Client: The target is a DUF1090 domain-containing protein from Marinobacter.

Target sequence: MISANTSTPHRLTSKDVPMNRTAITLSACVLTLAYFAPAQANDNPLCAAKEADIQQQMDTARQQGNSHRVDGLQEALDGLRSNCTDDKLLSDAEDNLQESMEEVKERREELNEAVQDGDMDKVEKRRKKLDEATDELEAHTRELNALRKDRH

Starting nanobody, numbered sequentially along the chain: ELQLVESGGGLVQAGGSLTVSCAASGFTDNILTMGWSRQAPGKERELVAAIIVFVRINYADTVKGRFTISRDNAKNTLYLQMNSLKPEDTAMYYCAARDPLDASAVDGEMNYWGQGTQVTVSG

The predicted pose of the binder on its target:
Amino acid sequence: MISANTSTPHRLTSKDVPMNRTAITLSACVLTLAYFAPAQANDNPLCAAKEADIQQQMDTARQQGNSHRVDGLQEALDGLRSNCTDDKLLSDAEDNLQESMEEVKERREELNEAVQDGDMDKVEKRRKKLDEATDELEAHTRELNALRKDRH
Amino acid sequence: ELQLVESGGGLVQAGGSLTVSCAASGFTDNILTMGWSRQAPGKERELVAAIIVFVRINYADTVKGRFTISRDNAKNTLYLQMNSLKPEDTAMYYCAARDPLDASAVDGEMNYWGQGTQVTVSG
Repeated sequence: MISANTSTPHRLTSKDVPMNRTAITLSACVLTLAYFAPAQANDNPLCAAKEADIQQQMDTARQQGNSHRVDGLQEALDGLRSNCTDDKLLSDAEDNLQESMEEVKERREELNEAVQDGDMDKVEKRRKKLDEATDELEAHTRELNALRKDRH
Repeated sequence: ELQLVESGGGLVQAGGSLTVSCAASGFTDNILTMGWSRQAPGKERELVAAIIVFVRINYADTVKGRFTISRDNAKNTLYLQMNSLKPEDTAMYYCAARDPLDASAVDGEMNYWGQGTQVTVSG
């Protein structure tokens, strides 16, 4: 009454031989699986995702016949495969963000100087450069946040 | 550790004015954005005003023309001047800041918050 069978999809029925082998119930042998550590899933998943994205871009470039883009993407893929870790991707994104924060600070100082000088043509040019630096900073912030979100 | 402390809340009649302040202490070199959010009972928190990188100022549509955000960098203090106040401006007002290099940062979200100061507009 209680001998429930294994689930259908993975049942090894088989035939292969009728089971009076219950024995395998062996119990002791089954317990061996309980003692193995689970397979480690500690690859670099951010690197793997970037590799998959590059491969998809290469497939698109091939369909479009753009062989120069295929060559450039292959070079990027080779570099990624030889040297990428998730920690390096995050560290590079943090460095890029920090560099763009310094750029914004410098452009702000240049704008302030132009305002002190009363040079209205410079003020407009420095304001535009500050806007551009701010846009780049926001792009680097989004890149870093996307990497952090995917790592979770 | 960055800390934000609000002050200046209180009771004011509709049509009146009030300024709330936020003193920032601790490490501020990486702060990209500072701003004010508010939360009325039973409602979601909403951004009211923000200063991005000392240059860009954004206001919620509901406060444009009535509220003015400013920052005194020498004192590390953020201000929100609120004019022409309405009963629907009644809320807890929170100072907030964003350090995008902090590991807890989420895109577009503030990651440091003060305890809030209550603004109540009667009328």

Consultant: All structures and binding outcomes discussed here are computed predictions, not measurements.

Client: The first step changes the binder's CDR3 loop, alanine 103 to tryptophan and aspartate 107 to tyrosine. The starting design has no reliable pose, so neither has assignable contacts. Does the pair help, hurt, or make no difference?

Consultant: It hurts predicted binding. Two added aromatic rings still give no dependable pose, so contacts cannot explain the decline. The starting design remains the baseline.

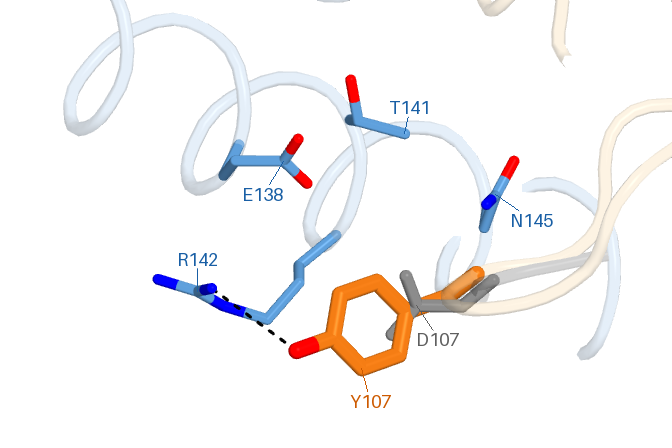
Binder aspartate 107 to tyrosine, with the old side chain gray, the new one orange, and target Glu138, Thr141, Arg142 and Asn145 blue. Only one of the repeated predictions is pictured each time, with dashes for its possible hydrogen bonds; the text follows the consensus of the predictions, so the two can differ.

Client: Would arginine 56 to leucine in CDR2, with alanine 103 to valine in CDR3, count as affinity maturation? Neither has a defined partner.

Consultant: No, predicted affinity erodes. The pair removes a positive charge and adds hydrophobic surface, but the docking stays uncertain and neither mutation can be singled out. Both are dropped.

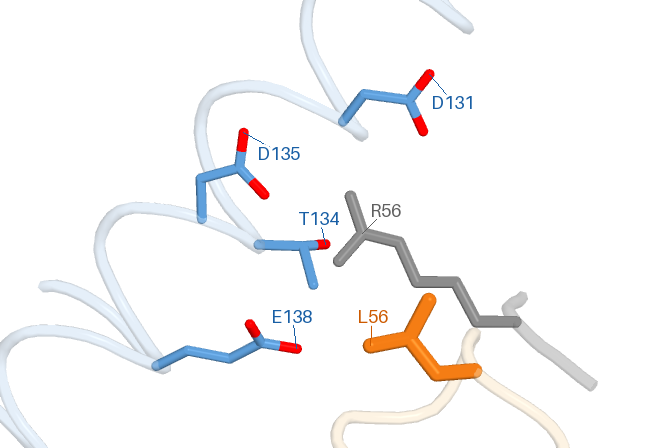
Binder arginine 56 to leucine, with target Asp131, Thr134, Asp135 and Glu138.

Client: Take asparagine 30 to phenylalanine in CDR1, with alanine 105 to glycine and valine 106 to serine in CDR3, again without known contacts. Is the effect enhancing, neutral, or detrimental?

Consultant: Detrimental, by prediction, so the baseline stays. CDR1 gains a ring and CDR3 probably becomes more flexible, but no trustworthy arrangement emerges to explain the loss.

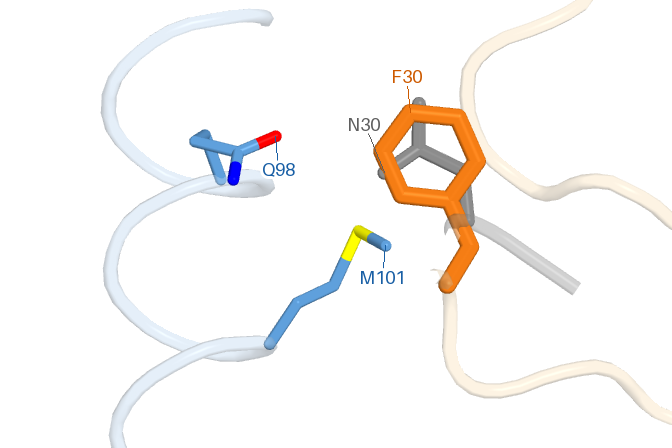
Binder asparagine 30 to phenylalanine, with target Gln98 and Met101.

Client: Does binding survive valine 55 to phenylalanine in CDR2, plus leucine 101 to aspartate and alanine 105 to asparagine in CDR3? Their original partners are also undefined.

Consultant: No, it is predicted to weaken. Making CDR2 bulkier and CDR3 more polar leaves the placement unresolved and the cause unclear. None is kept.

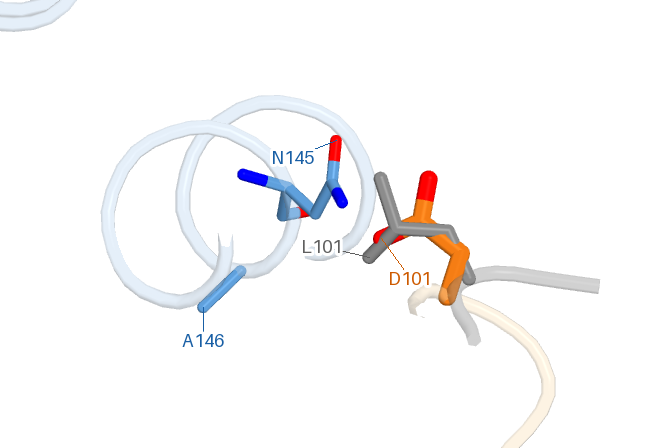
Binder leucine 101 to aspartate, with the old binder overlaid on the new pose, and target Asn145 and Ala146.

Client: Within the still unplaced CDR3, consider alanine 103 to proline, valine 106 to arginine and aspartate 107 to glycine. Where does that variant stand against the baseline?

Consultant: About level in predicted binding. The loop's charge and backbone freedom both change, yet it finds no convincing site. The starting design stays.

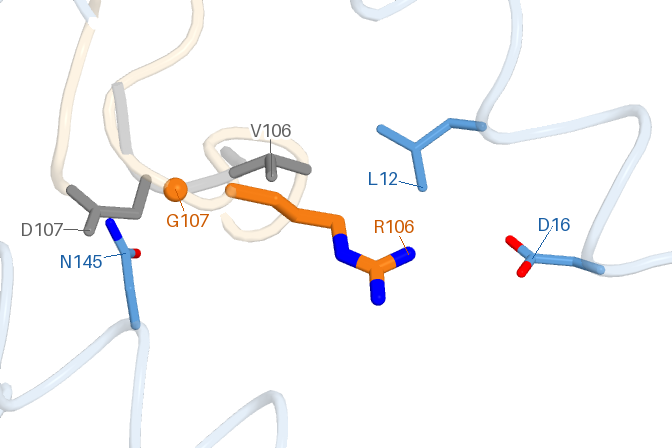
Binder aspartate 107 to glycine and valine 106 to arginine, with the old binder overlaid on the new pose, and target Leu12, Asp16 and Asn145.

Client: Does valine 53 to phenylalanine, at a CDR2 position with no established contacts, give better affinity than the baseline?

Consultant: Yes, far better predicted affinity, and a credible pose appears. The binder's Phe53 rests against target Thr134, Leu137 and Glu138, on neighboring turns of a helix. A broad, nonpolar ring can cover the leucine and the carbon portions of the other two, probably providing an anchor that valine is too short to supply. This becomes the baseline.

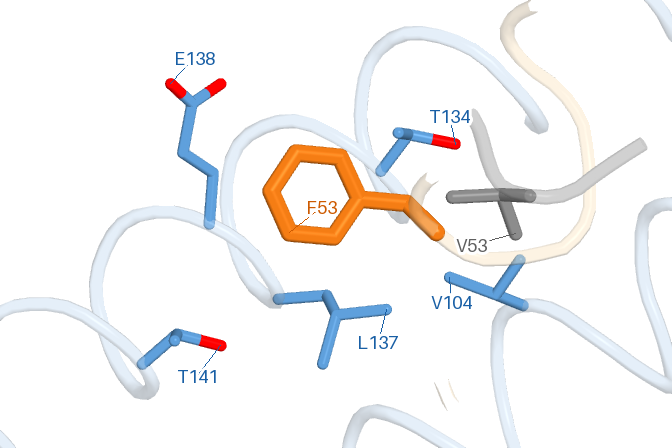
Binder valine 53 to phenylalanine, with target Val104, Thr134, Leu137, Glu138 and Thr141.

Client: In that pose, the binder's Arg56 lies against target Thr134 and forms salt bridges with Asp135 and Glu138. How does arginine 56 to tyrosine rate: helpful, harmful, or neutral?

Consultant: Very harmful in the prediction, and the pose is no longer reliable. Tyrosine offers bulk and a hydrogen bond but no positive charge for the two carboxylates. Those salt bridges likely help hold CDR2 in register, so Arg56 stays.

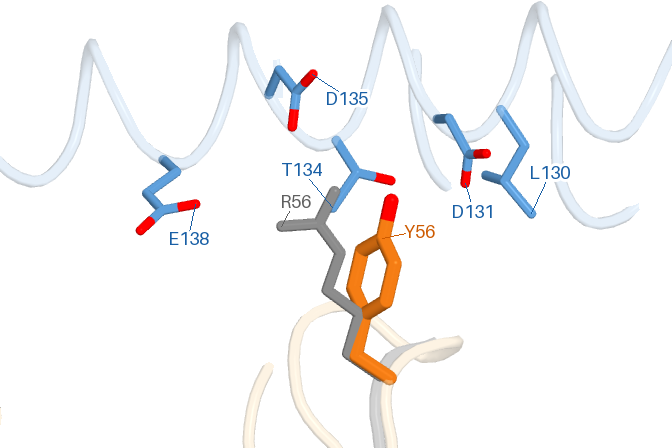
Binder arginine 56 to tyrosine, overlaid on the earlier pose, with target Asp131, Thr134, Asp135 and Glu138.

Client: Would phenylalanine 53 to leucine be an affinity-maturing mutation? The binder's ring currently covers target Thr134, Leu137 and Glu138.

Consultant: No, modelled affinity falls. Leucine still meets target Thr134 and Leu137 but loses Glu138. Hydrophobic character seems sufficient to preserve a pose, while the larger, flat ring covers more of the helix. Phe53 is retained.

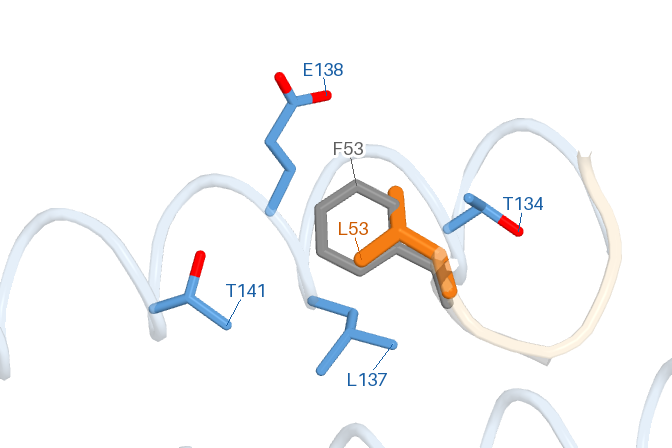
Binder phenylalanine 53 to leucine, with target Thr134, Leu137, Glu138 and Thr141.

Client: How would you classify asparagine 30 to serine with phenylalanine 54 to tryptophan? The binder's Asn30 touches target Met101, while its CDR2 residue Phe54 sits among target Met101, Val104, Lys105 and Leu137.

Consultant: As detrimental to computed affinity. The binder shifts, its Ser30 only grazes target Met101, and its Trp54 lies against target Lys105 and Arg108. Binder Asp29 also loses its backbone hydrogen bond to target Lys105. Tryptophan may be too large for the hydrophobic patch, though the serine could share the blame. Neither is kept.

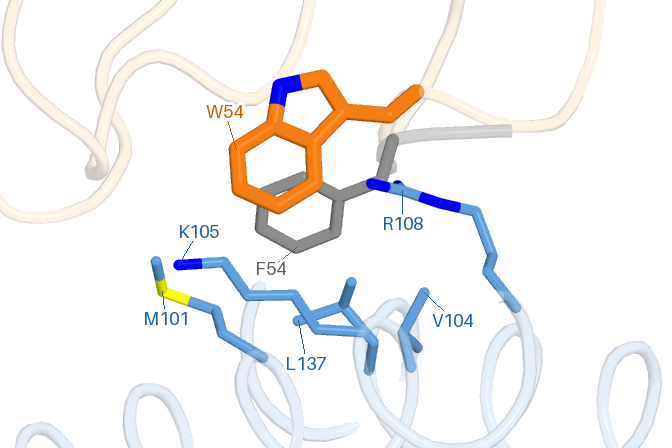
Binder phenylalanine 54 to tryptophan, with target Met101, Val104, Lys105, Arg108 and Leu137.

Client: Does binding come through phenylalanine 53 to histidine intact? This replaces the binder's ring on target Thr134, Leu137 and Glu138.

Consultant: No, it is expected to weaken. Histidine keeps target Leu137 and Glu138 but loses Thr134, and binder Leu101 comes away from target Met101. A smaller, more polar ring apparently suits this surface less well, so aromaticity alone seems insufficient. The baseline is unchanged.

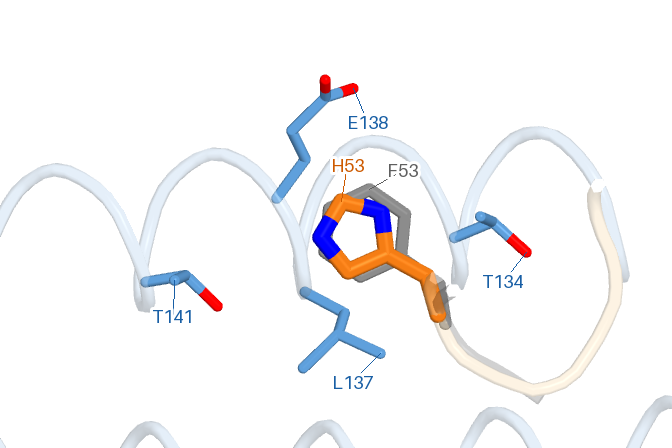
Binder phenylalanine 53 to histidine, with target Thr134, Leu137, Glu138 and Thr141.

Client: Where does asparagine 58 to lysine with aspartate 107 to serine stand relative to the baseline? The binder's Asn58, in CDR2, has no consistent partner, and its Asp107 touches target Asn145.

Consultant: Ahead in predicted binding, and both join the baseline. Binder Lys58 makes no lasting contact and Ser107 still touches target Asn145, so the contacts do not explain the gain. Both mutations make the binder more positive, which might suit the acidic stretch of this helix, but their contributions cannot be separated.

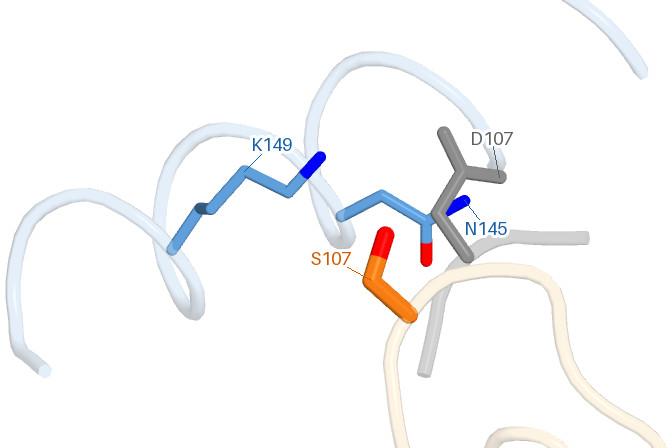
Binder aspartate 107 to serine, with the old binder overlaid on the new pose, and target Asn145 and Lys149.

Client: Do aspartate 29 to lysine, phenylalanine 53 to tyrosine and phenylalanine 54 to tyrosine give better affinity? In CDR1, the backbone of Asp29 hydrogen-bonds to target Lys105. The two rings together cover target Met101, Val104, Lys105, Thr134, Leu137 and Glu138.

Consultant: No, much poorer predicted affinity, with no dependable pose. The new hydroxyls may be costly to bury, and the lysine may be repelled by target Lys105. Any of the three could be responsible, and all are discarded.

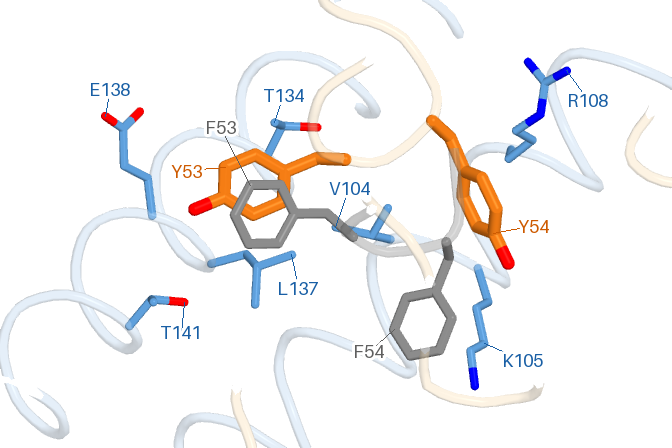
Binder phenylalanine 53 to tyrosine and phenylalanine 54 to tyrosine, with target Val104, Lys105, Arg108, Thr134, Leu137 and Glu138.

Client: Rate phenylalanine 53 to serine with arginine 56 to glycine. The binder's Phe53 covers target Thr134, Leu137 and Glu138. Its Arg56 touches target Thr134, pairs with Asp135 and Glu138, and here hydrogen-bonds to the backbone of Asp131.

Consultant: The pair hurts predicted binding badly, and the docking becomes uncertain. Removing both the ring and the charge probably strips CDR2 of its grip, consistent with the single mutations at these positions. The baseline holds.

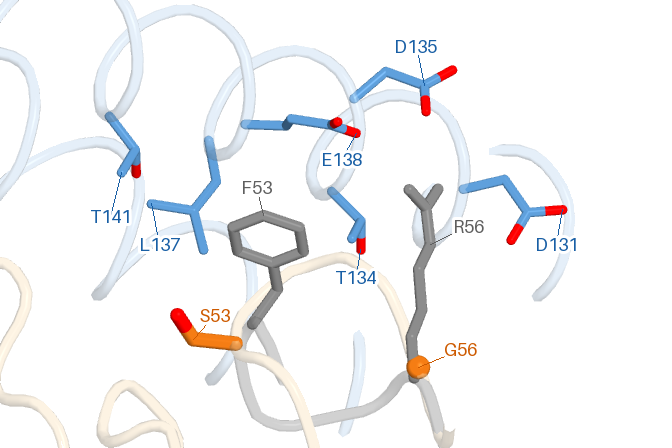
Binder phenylalanine 53 to serine and arginine 56 to glycine, overlaid on the earlier pose, with target Asp131, Thr134, Asp135, Leu137 and Glu138.

Client: Would serine 107 to threonine with glycine 108 to arginine mature affinity? In CDR3, Ser107 rests on target Asn145 and Gly108 just brushes it.

Consultant: No, computed affinity drops sharply. Binder Thr107 now only skims target Asn145, and the new arginine makes glancing contact with target Glu138 and Asn145, without a salt bridge. The added bulk may keep the loop from settling, and extra positive charge is evidently no guarantee of a gain. Both are dropped.

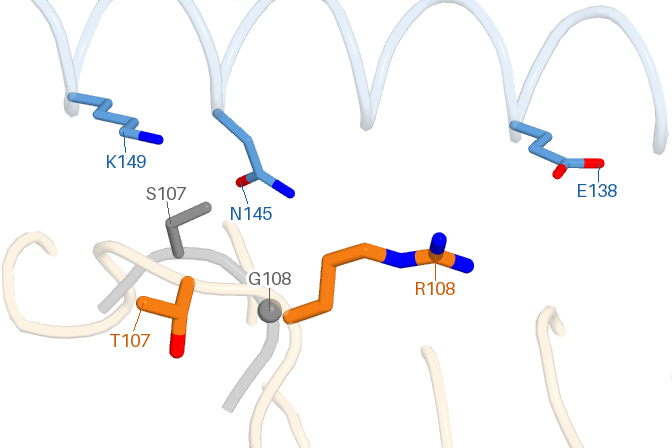
Binder glycine 108 to arginine and serine 107 to threonine, with target Glu138, Asn145 and Lys149.

Client: Classify arginine 56 to asparagine, proline 100 to phenylalanine and glycine 108 to leucine. The binder's Arg56 bridges target Asp135 and Glu138, and its Gly108 brushes target Asn145. Its Pro100, in CDR3, meets target Leu97 and makes a backbone hydrogen bond to target Arg148.

Consultant: Strongly detrimental in the prediction, leaving no reliable placement. Losing the charge at binder position 56 is a plausible cause, though two bulky replacements could also distort CDR3. None carries forward.

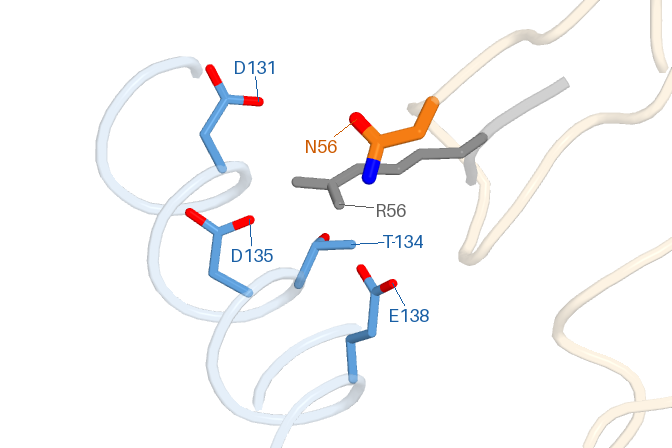
Binder arginine 56 to asparagine, with target Asp131, Thr134, Asp135 and Glu138.

Client: Does binding survive threonine 33 to aspartate in CDR1, with arginine 98 to tyrosine and valine 106 to isoleucine in CDR3? Only Arg98 has a steady contact, a hydrogen bond to target Asn145.

Consultant: Yes, and it is predicted to improve. Binder Tyr98 keeps that bond, while Asp33 and Ile106 have no regular partners. The pose shifts, so binder Ser107 hydrogen-bonds to the backbone of target Asn145, and the backbone of binder Gly108 bonds to the same residue. Binder Leu32 and Leu101 lose contact with target Met101. The added hydrogen bonds may outweigh that loss, but no single mutation can take the credit. All three enter the baseline.

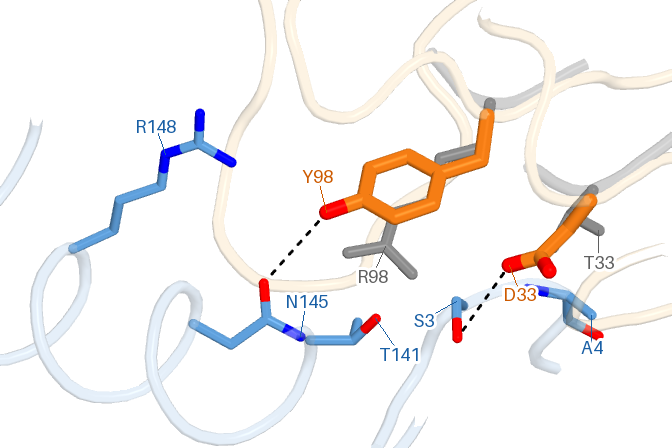
Binder arginine 98 to tyrosine and threonine 33 to aspartate, with target Ser3, Ala4, Thr141, Asn145 and Arg148.

Client: Where does phenylalanine 54 to threonine with glycine 108 to proline stand? The binder's Phe54 contacts target Met101, Val104, Lys105 and Leu137, and its Gly108 has that backbone bond to target Asn145.

Consultant: Roughly level with the baseline in predicted binding, so neither is adopted. Binder Thr54 only grazes target Met101, Val104 and Arg108, while Pro108, which has no backbone amide hydrogen, leans on target Asn145.

The pose moves too. Binder Asp29, Asn30 and Val55 lose their respective contacts with target Lys105, Met101 and Leu130, and binder Arg71 approaches the like-charged target Arg108. In exchange, binder Leu32 regains target Met101, and the backbone of binder Ala105 bonds to target Arg148. Gains and losses may cancel, which suggests that Phe54 is replaceable in some settings.

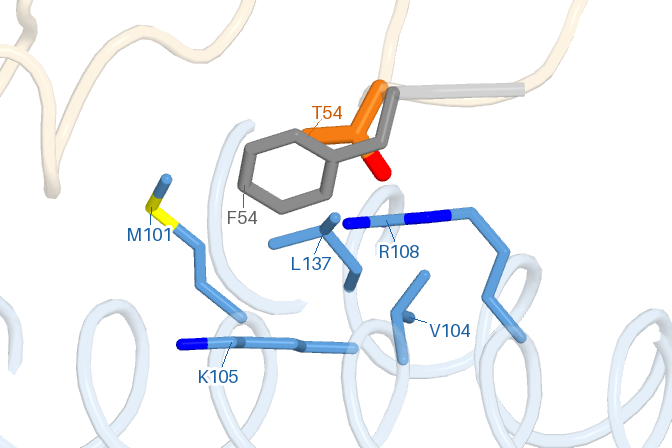
Binder phenylalanine 54 to threonine, with target Met101, Val104, Lys105, Arg108 and Leu137.

Client: Do leucine 32 to isoleucine, aspartate 33 to methionine and phenylalanine 53 to arginine improve on the baseline's affinity? In CDR1, Leu32 touches target Leu137 and Asp33 has no stable partner. The binder's Phe53 now spans target Thr134, Leu137, Glu138 and Thr141.

Consultant: No, predicted affinity is far poorer, and no convincing pose remains. Putting a flexible, charged side chain over target Leu137 probably removes the anchor, although the CDR1 mutations may contribute. All three are rejected.

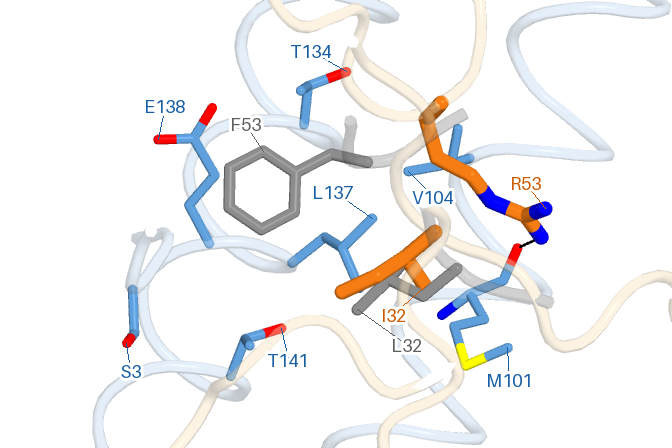
Binder phenylalanine 53 to arginine and leucine 32 to isoleucine, with target Met101, Val104, Thr134, Leu137, Glu138 and Thr141.

Client: Which design comes out best overall?

Consultant: The one carrying threonine 33 to aspartate, valine 53 to phenylalanine, asparagine 58 to lysine, arginine 98 to tyrosine, valine 106 to isoleucine and aspartate 107 to serine. Its predicted binding is far better than the starting design's, with moderate confidence in the interface.

Its sequence: ELQLVESGGGLVQAGGSLTVSCAASGFTDNILDMGWSRQAPGKERELVAAIIFFVRIKYADTVKGRFTISRDNAKNTLYLQMNSLKPEDTAMYYCAAYDPLDASAISGEMNYWGQGTQVTVSG

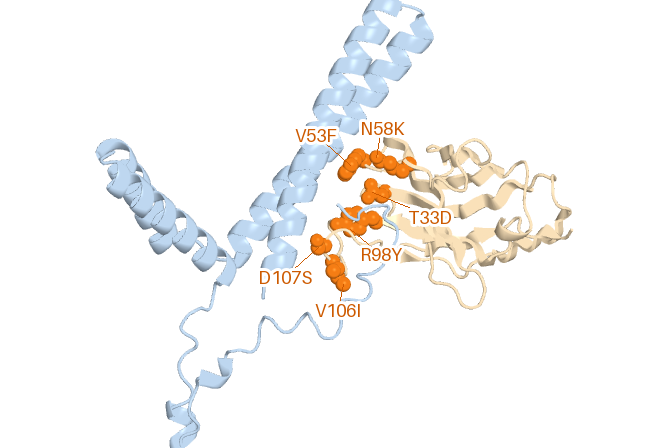
The whole final complex, with the target pale blue, the binder pale orange, and side chains that differ from the start as orange spheres.

Client: What does this target want from a binder?

Consultant: Above all, the predictions favor a nonpolar ring close to a positive charge in CDR2. Phenylalanine at binder position 53 covers the helical surface around target Leu137 and outperforms valine, leucine and histidine in direct comparisons. Arginine at position 56 pairs with target Asp135 and Glu138, and every variant without it fares worse.

Mostly hydrophobic contacts extend that core. Binder Phe54 covers the patch around target Met101 and Val104, and binder Val55 meets target Arg108, Leu130 and Thr134. Binder Leu32 and Pro100 rest on target Leu137 and Leu97, respectively. Around target Asn145, the predictions favor hydrogen bonds, supplied by binder Tyr98 and the small residues Ser107 and Gly108. That evidence comes from combined mutations, and binder Asp33, Lys58 and Ile106 may be either indirect helpers or passengers.

The predictions argue most clearly against a smaller or more polar residue at binder position 53, and against losing the charge at 56. More tentatively, they disfavor tryptophan at 54, tyrosines at both 53 and 54, and long side chains at 108.